A nanobody against a dynein light chain from the Chlorella clade

The target, dynein light chain: MAKYPLVAASDCSVDVKQDVVDVCVTACERHGADVEKCTQTIKEALDKRWGGPWHVVVGRAFAFEITHECKHFLHIFVGGTTGVLVWKL

The starting nanobody, numbered sequentially along the chain like the target: QVQLVESGGRLVQTGGSLRLSCAASGDISRTEFYGWFRQAPGKEREFVAAISRSDGSTYYADSVAGRFTISRDNAKNTVALQMNSLKPEDTAIYYCAAIVKIREYVHRLYWGQGTQVTVSS

Predicted starting complex, target first:
Amino acid sequence: MAKYPLVAASDCSVDVKQDVVDVCVTACERHGADVEKCTQTIKEALDKRWGGPWHVVVGRAFAFEITHECKHFLHIFVGGTTGVLVWKL
Amino acid sequence: QVQLVESGGRLVQTGGSLRLSCAASGDISRTEFYGWFRQAPGKEREFVAAISRSDGSTYYADSVAGRFTISRDNAKNTVALQMNSLKPEDTAIYYCAAIVKIREYVHRLYWGQGTQVTVSS
């Protein structure tokens, strides 16, 4: 069943949010189960497009507590069950 | 602090139904996400279902889509998971989760303690 990705939480502005979502979805679609490549691809893209440093976690389930730069936090679920957490600090 | 307490887990037969509940308490005014995850013996914890706090949009893992329904009662600060057509593969500890803005620019994911669901053949 095809589903839109779910942005679980974010404080990004509209334009940053749209771009971060596109980067996460594209990377996860390209790399599938290869979470290391997915993580690297997302970080490289975000650092280049929006300035670094961005931090990226990819996994099925994980706890977190993070401090982040204003308007640079997003947690998303893609591809059914893959969680992606990104933030800049 | 936020506390999440799950209830409703029990033994049921294949094809049966079960409703789980999650009660959220504490400083929950800045909660952005409620979800259910599960962990089967010997497996990693996995996403099951989620509901948006703002508009009630829902999202399901492919393995449970069409069988499970997540819902929320804002007045009681509870989140429920209705599980129908249960299979032995659904046997797991089910965890409620929430993402909360705990301070300006600080976000944290909270887990509940879990409730055991066992589906027998």

All structures and effects on binding described here are computed predictions, and none has been confirmed by experiment.

The first design combined E32->V in CDR1 with I102->V and V106->N in CDR3, and was predicted to impair binding severely. In the parent sequence these residues lay against the target's A9, E65 and T67, respectively. The variant could not be placed reliably on the target, so the damage could not be traced to one mutation.

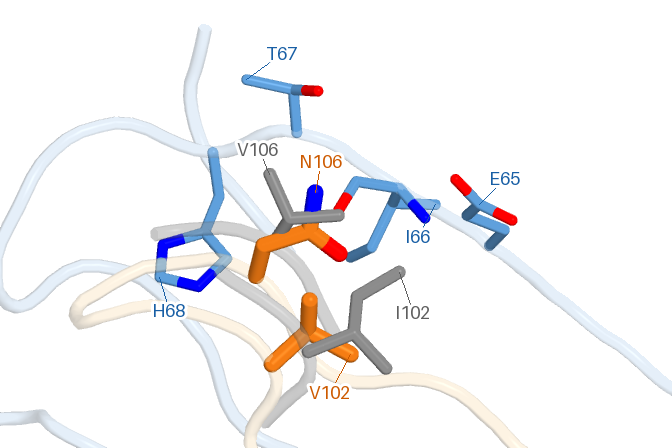
V106->N and I102->V laid onto the parent pose near target E65 to H68, with old side chains gray, new ones orange and target residues blue. Each close-up shows one of several predicted models, with close polar atoms joined by dashes; only those that persist from model to model count as bonds in the text.

I99->M with H107->F, both in CDR3, was also predicted to impair binding greatly. I99 had rested on target F64 and H75, while H107 hydrogen-bonded to H68 and packed against H68 and F73. No dependable complex emerged. Phenylalanine cannot make the histidine's side-chain hydrogen bond, which may have contributed.

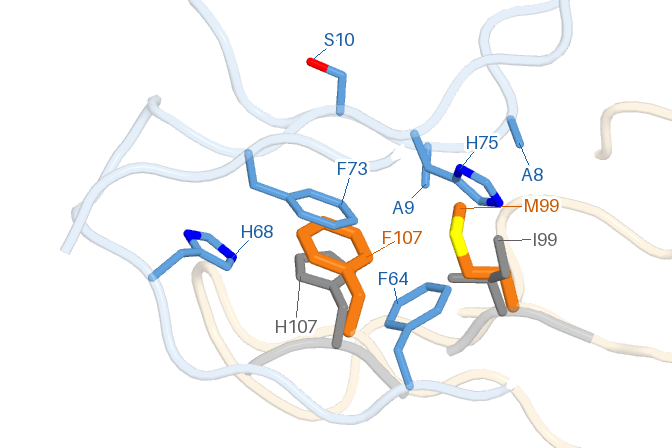
H107->F and I99->M laid onto the parent pose near target F64, H68, F73 and H75.

Next came F33->Y in CDR1 with R103->P and Y105->V in CDR3, and predicted binding was heavily impaired. F33 had covered target A8 and F77, R103 only grazed E65, and Y105 made a backbone pairing with H68. The new pose was too uncertain to interpret, though proline and a beta-branched valine could both have constrained the loop.

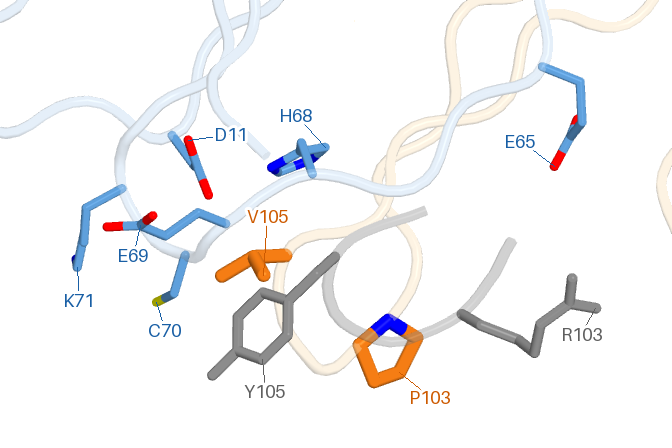
Y105->V and R103->P near target E65, H68 and C70.

A50->F in CDR2 with L109->Y in CDR3 was predicted to impair binding sharply. A50 had sat just within reach of target L6, and L109 lay on A63 and F64, paired with the F64 backbone. Both mutations added bulk, so crowding was a possible cause, but there was no trustworthy pose in which to check.

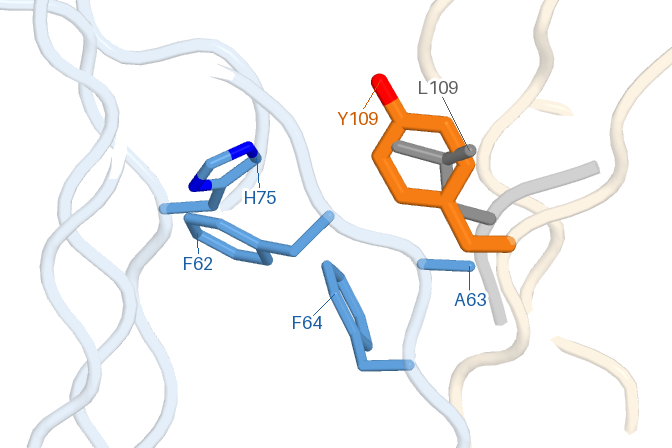
L109->Y beside target F62, A63, F64 and H75.

Y105->L alone was predicted to improve binding, and this design became the parent sequence. Leucine kept the backbone pairing with target H68 and the packing on the H68 and C70 loop residues, so the aromatic ring appeared dispensable. A second hydrogen bond to H68 disappeared, while framework D62 gained a salt bridge to target K3. The local contacts did not readily explain the gain.

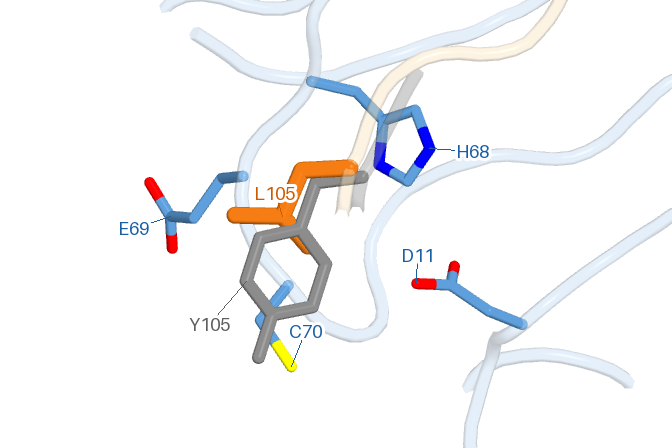
Y105->L beside target H68, E69 and C70.

The adjacent CDR3 mutations L105->I and V106->I were predicted to impair binding greatly. I105 still paired with target H68 and now also touched T67, but I106 kept only T67 of the valine's contacts with E65 and T67. The nanobody's I102 lost E65 as well. The loop may have sat less snugly on this strand, although these were small shifts for so large an effect.

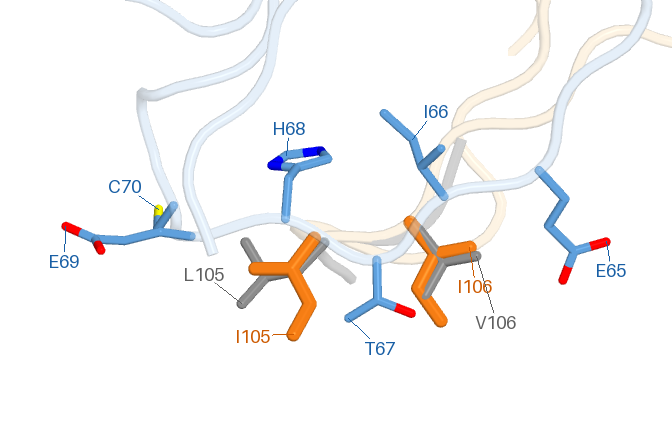
L105->I and V106->I along target E65 to C70.

With I102->F, in CDR3, the prediction was again for much impaired binding. Isoleucine had packed on target E65, whereas the ring hardly reached it, and Y59 in CDR2 lost its contact with target F77. That distant loss suggested that the larger side chain disturbed how the whole nanobody was seated.

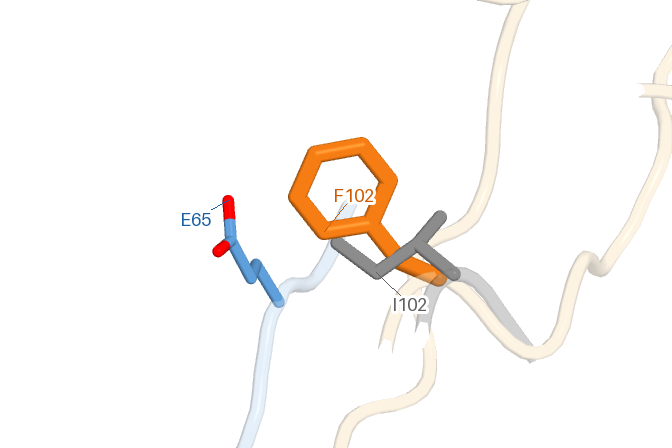
I102->F beside target E65.

V106->K together with H107->T was predicted to impair binding severely. K106 formed a salt bridge with target E65 but left T67. T107 kept the backbone pairing with I66 and the contact with F73, yet lost both the hydrogen bond and the packing with H68. The nanobody's Y59 also came away from target F77 and G80. The new charge pair evidently could not make up for these losses.

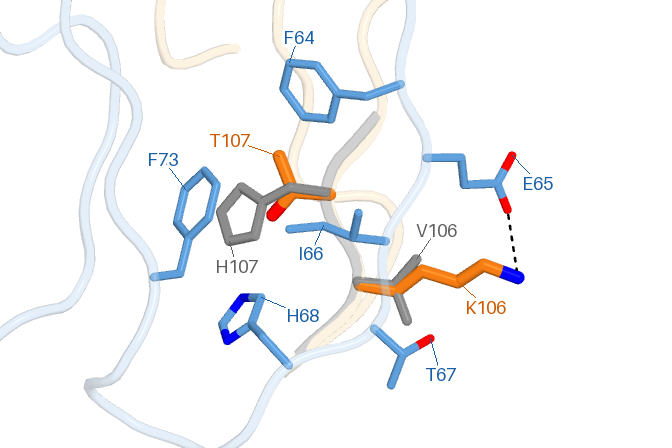
H107->T and V106->K near target E65, I66, T67, H68 and F73.

The following design carried S52->T and S57->D in CDR2 with I99->L in CDR3, and was predicted to impair binding. T52 made firmer contact with target L6, while D57, like the serine, only brushed it. I99 had spanned target A9, F64 and H75, but leucine reached only F64. The nanobody's F33 picked up H75, while V106 lost E65 and L109 lost A63. Isoleucine's shape perhaps suited this patch better, though that mutation was not tested alone.

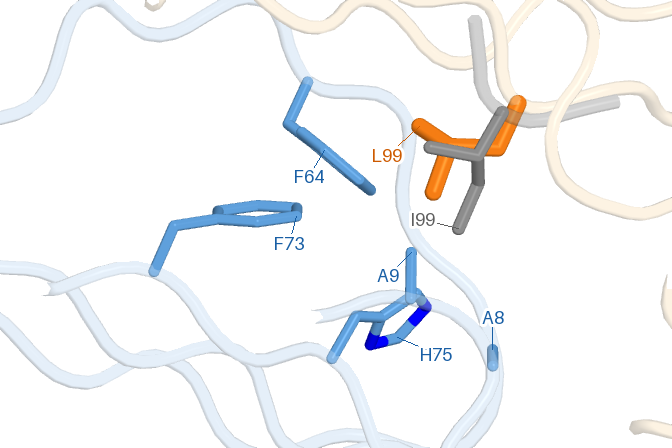
I99->L near target A9, F64 and H75.

Combining F33->L, Y59->F and I99->T across the three CDRs was predicted to impair binding drastically, and gave no reliable pose. The hydroxyl of Y59, the likely source of its hydrogen bonds to the target backbone at G79 and G80, was gone. Threonine also put a smaller, polar group where I99 had met target A9, F64 and H75. Either could have mattered, as could the change at 33.

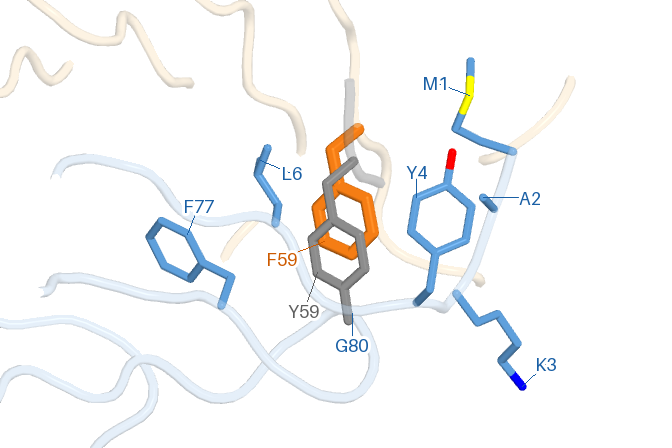
Y59->F near target K3, L6, F77 and G80.

The single CDR1 mutation F33->S was predicted to improve binding and was carried forward. Phenylalanine had packed on target A8 and F77. Serine stayed against A8 and added a hydrogen bond to its backbone, while the nanobody's A50 now met F77 and I99 lost A9. A small polar residue seemed to suit this strand, perhaps because it could bond to the backbone while letting CDR2 settle closer.

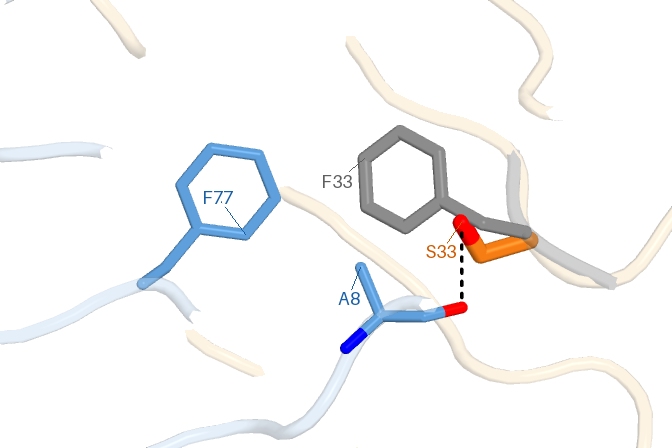
F33->S beside target A8 and F77.

Y59->R, L105->G and R108->W together were predicted to impair binding greatly. In the parent sequence Y59 contacted target K3 through L6 as well as F77, V78 and G80, and hydrogen-bonded to G79 and G80. L105 paired with target H68, and R108 formed a salt bridge with E65. The variant's placement was uncertain, but losing both a well-surrounded ring and a charge pair was a plausible cause.

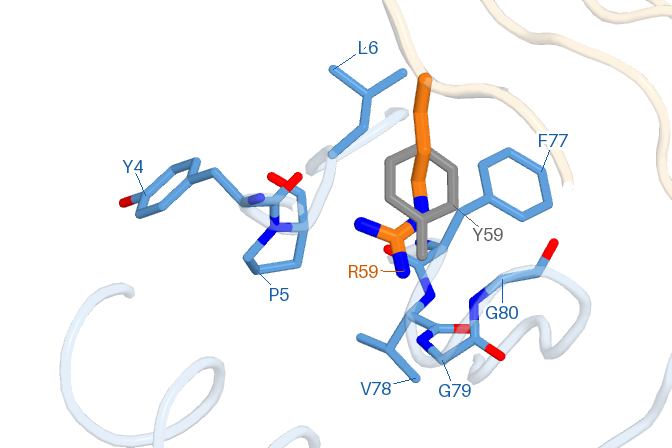
Y59->R laid onto the parent pose among target Y4 to L6 and F77 to G80.

Three consecutive CDR3 mutations, L105->G, V106->Y and H107->Y, left predicted binding badly impaired. The nanobody adopted a different pose. G105 paired with target F64 instead of H68, Y106 lay on A63 instead of E65 and T67, and Y107 left I66 and H68 for A8, A9, F64, H75 and F77. The loop had shifted along the target strand, and its new aromatic contacts apparently did not replace the original pairing.

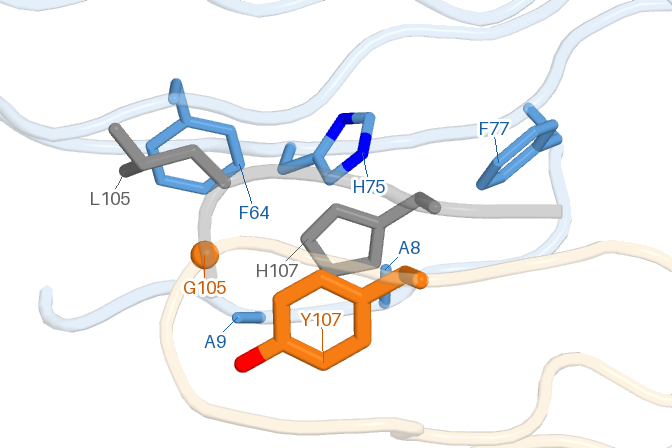
H107->Y and L105->G near target A8, A9, F64, H75 and F77, with the parent nanobody laid onto the new pose.

S57->T, Y59->F and H107->Y were together predicted to impair binding, though with some doubt. T57 packed more closely on target L6. F59 retained most of the tyrosine's packing but lost G80 and the hydrogen bonds to G79 and G80. Y107 kept its pairing with target I66 and reached A9, but no longer hydrogen-bonded to H68. With the packing largely intact, the missing polar contacts were the likeliest cost.

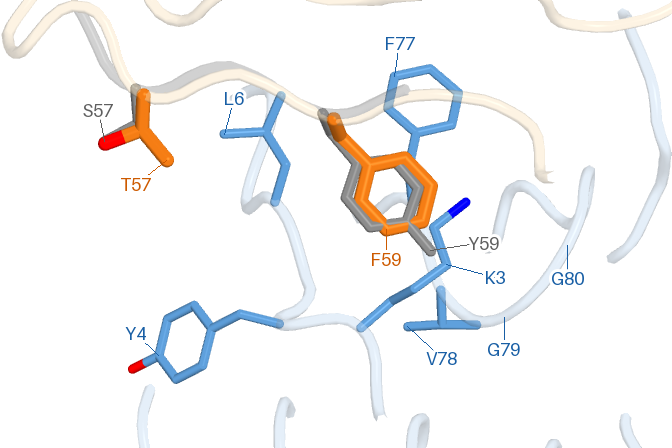
Y59->F and S57->T near target L6, F77, G79 and G80.

L105->G with L109->M was predicted to improve binding, making this the new parent sequence. Glycine gave up the packing on target H68 and C70 but kept the backbone pairing with H68, which suggested that the main chain mattered most at 105. M109 reproduced leucine's contacts with target A63 and F64. Elsewhere, Y59 gained a hydrogen bond to the target's V78 backbone, while I102 lost packing on E65 and H107 on H68. Neither mutation could be credited alone.

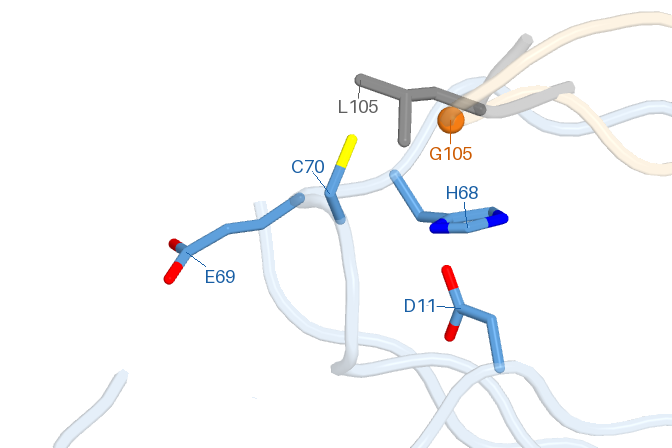
L105->G beside target H68, E69 and C70.

On its own, R108->H was predicted to impair binding. Histidine still touched target E65, but offered a hydrogen bond in place of the salt bridge, and the nanobody's Y59 lost its bond to V78. Shorter and mostly neutral, histidine was probably a poorer partner for the glutamate.

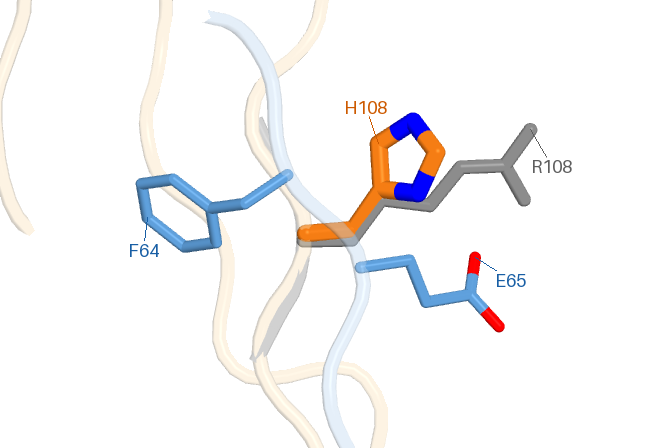
R108->H beside target F64 and E65.

The CDR3 mutations G105->N, R108->K and M109->F were predicted to improve binding, and all were kept. N105 maintained the backbone pairing with target H68, K108 preserved the salt bridge to E65, and F109 packed on A63 and F64 while pairing with the F64 backbone. Y59 lost its bond to target V78. The ring at 109 may have covered the hydrophobic surface more fully, but the contacts did not reveal the source of the gain.

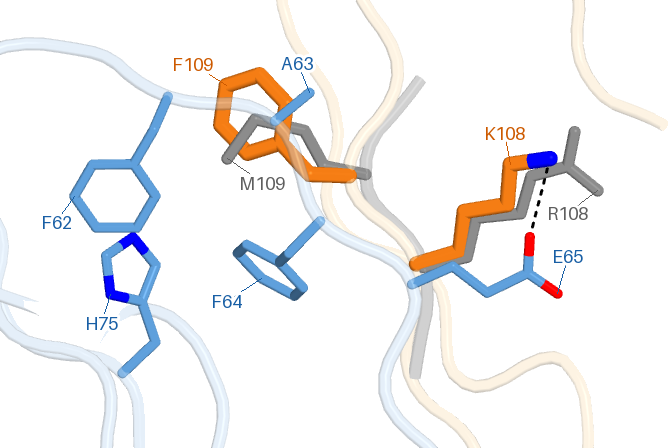
M109->F and R108->K near target A63, F64, E65 and H75.

I102->N with N105->L was predicted to impair binding. The pose changed: N102 had no lasting target contact, and L105 lost the pairing with H68 and only skimmed F62 and A63. Leucine had been accommodated at 105 earlier, so suspicion fell on N102 or on the combination. I102 itself had only grazed target E65 and may instead have helped shape the loop.

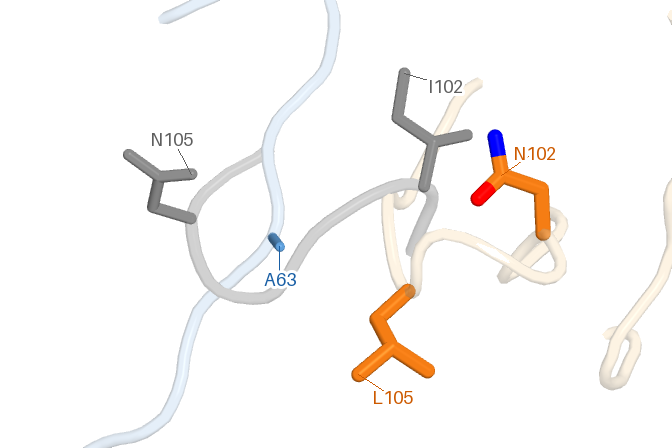
N105->L and I102->N near target A63, with the parent nanobody laid onto the new pose.

The best design overall differed from the start by F33->S, Y105->N, R108->K and L109->F. It had a confidently modelled interface and was predicted to improve binding greatly over the starting nanobody.

Its sequence: QVQLVESGGRLVQTGGSLRLSCAASGDISRTESYGWFRQAPGKEREFVAAISRSDGSTYYADSVAGRFTISRDNAKNTVALQMNSLKPEDTAIYYCAAIVKIRENVHKFYWGQGTQVTVSS

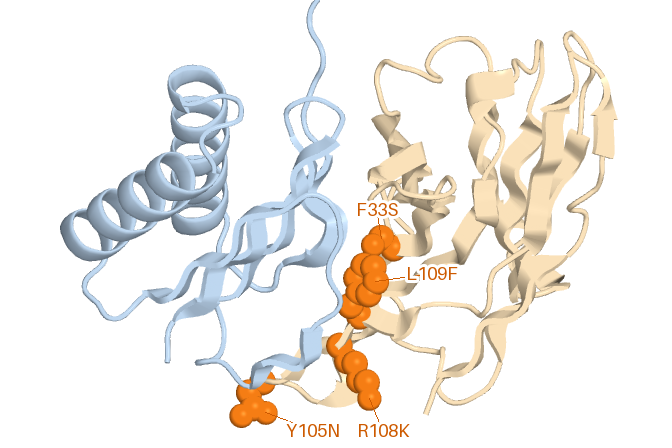
The final complex, with the target pale blue, the nanobody pale orange and the side chains that differ from the start as orange spheres.

The predictions favored a CDR3 that runs along the target strand, with nanobody positions 109, 107 and 105 paired through the backbone to target F64, I66 and H68. On that scaffold they favored a hydrophobic residue at 109 over A63 and F64, lysine or arginine at 108 for E65, histidine at 107 to hydrogen-bond with H68, and valine at 106 against T67. Position 105 accepted leucine, glycine or asparagine when its pairing held. Isoleucine remained the choice at 102, and at 99 against target A9, F64 and H75.

Outside CDR3, they favored serine at 33 for the target's A8 backbone, and tyrosine at 59 to pack between the K3 to L6 segment and F77 while bonding to G79 and G80. The framework, never varied, supplied F37 and F47 against target F77, and E46 and D62 as partners for R60 and K3. The predictions argued against a bulky ring at 102, loss of the positive charge at 108, and changes that pull CDR3 out of register. Replacing Y59 or H107 also looked unfavorable, although both were only changed alongside other mutations.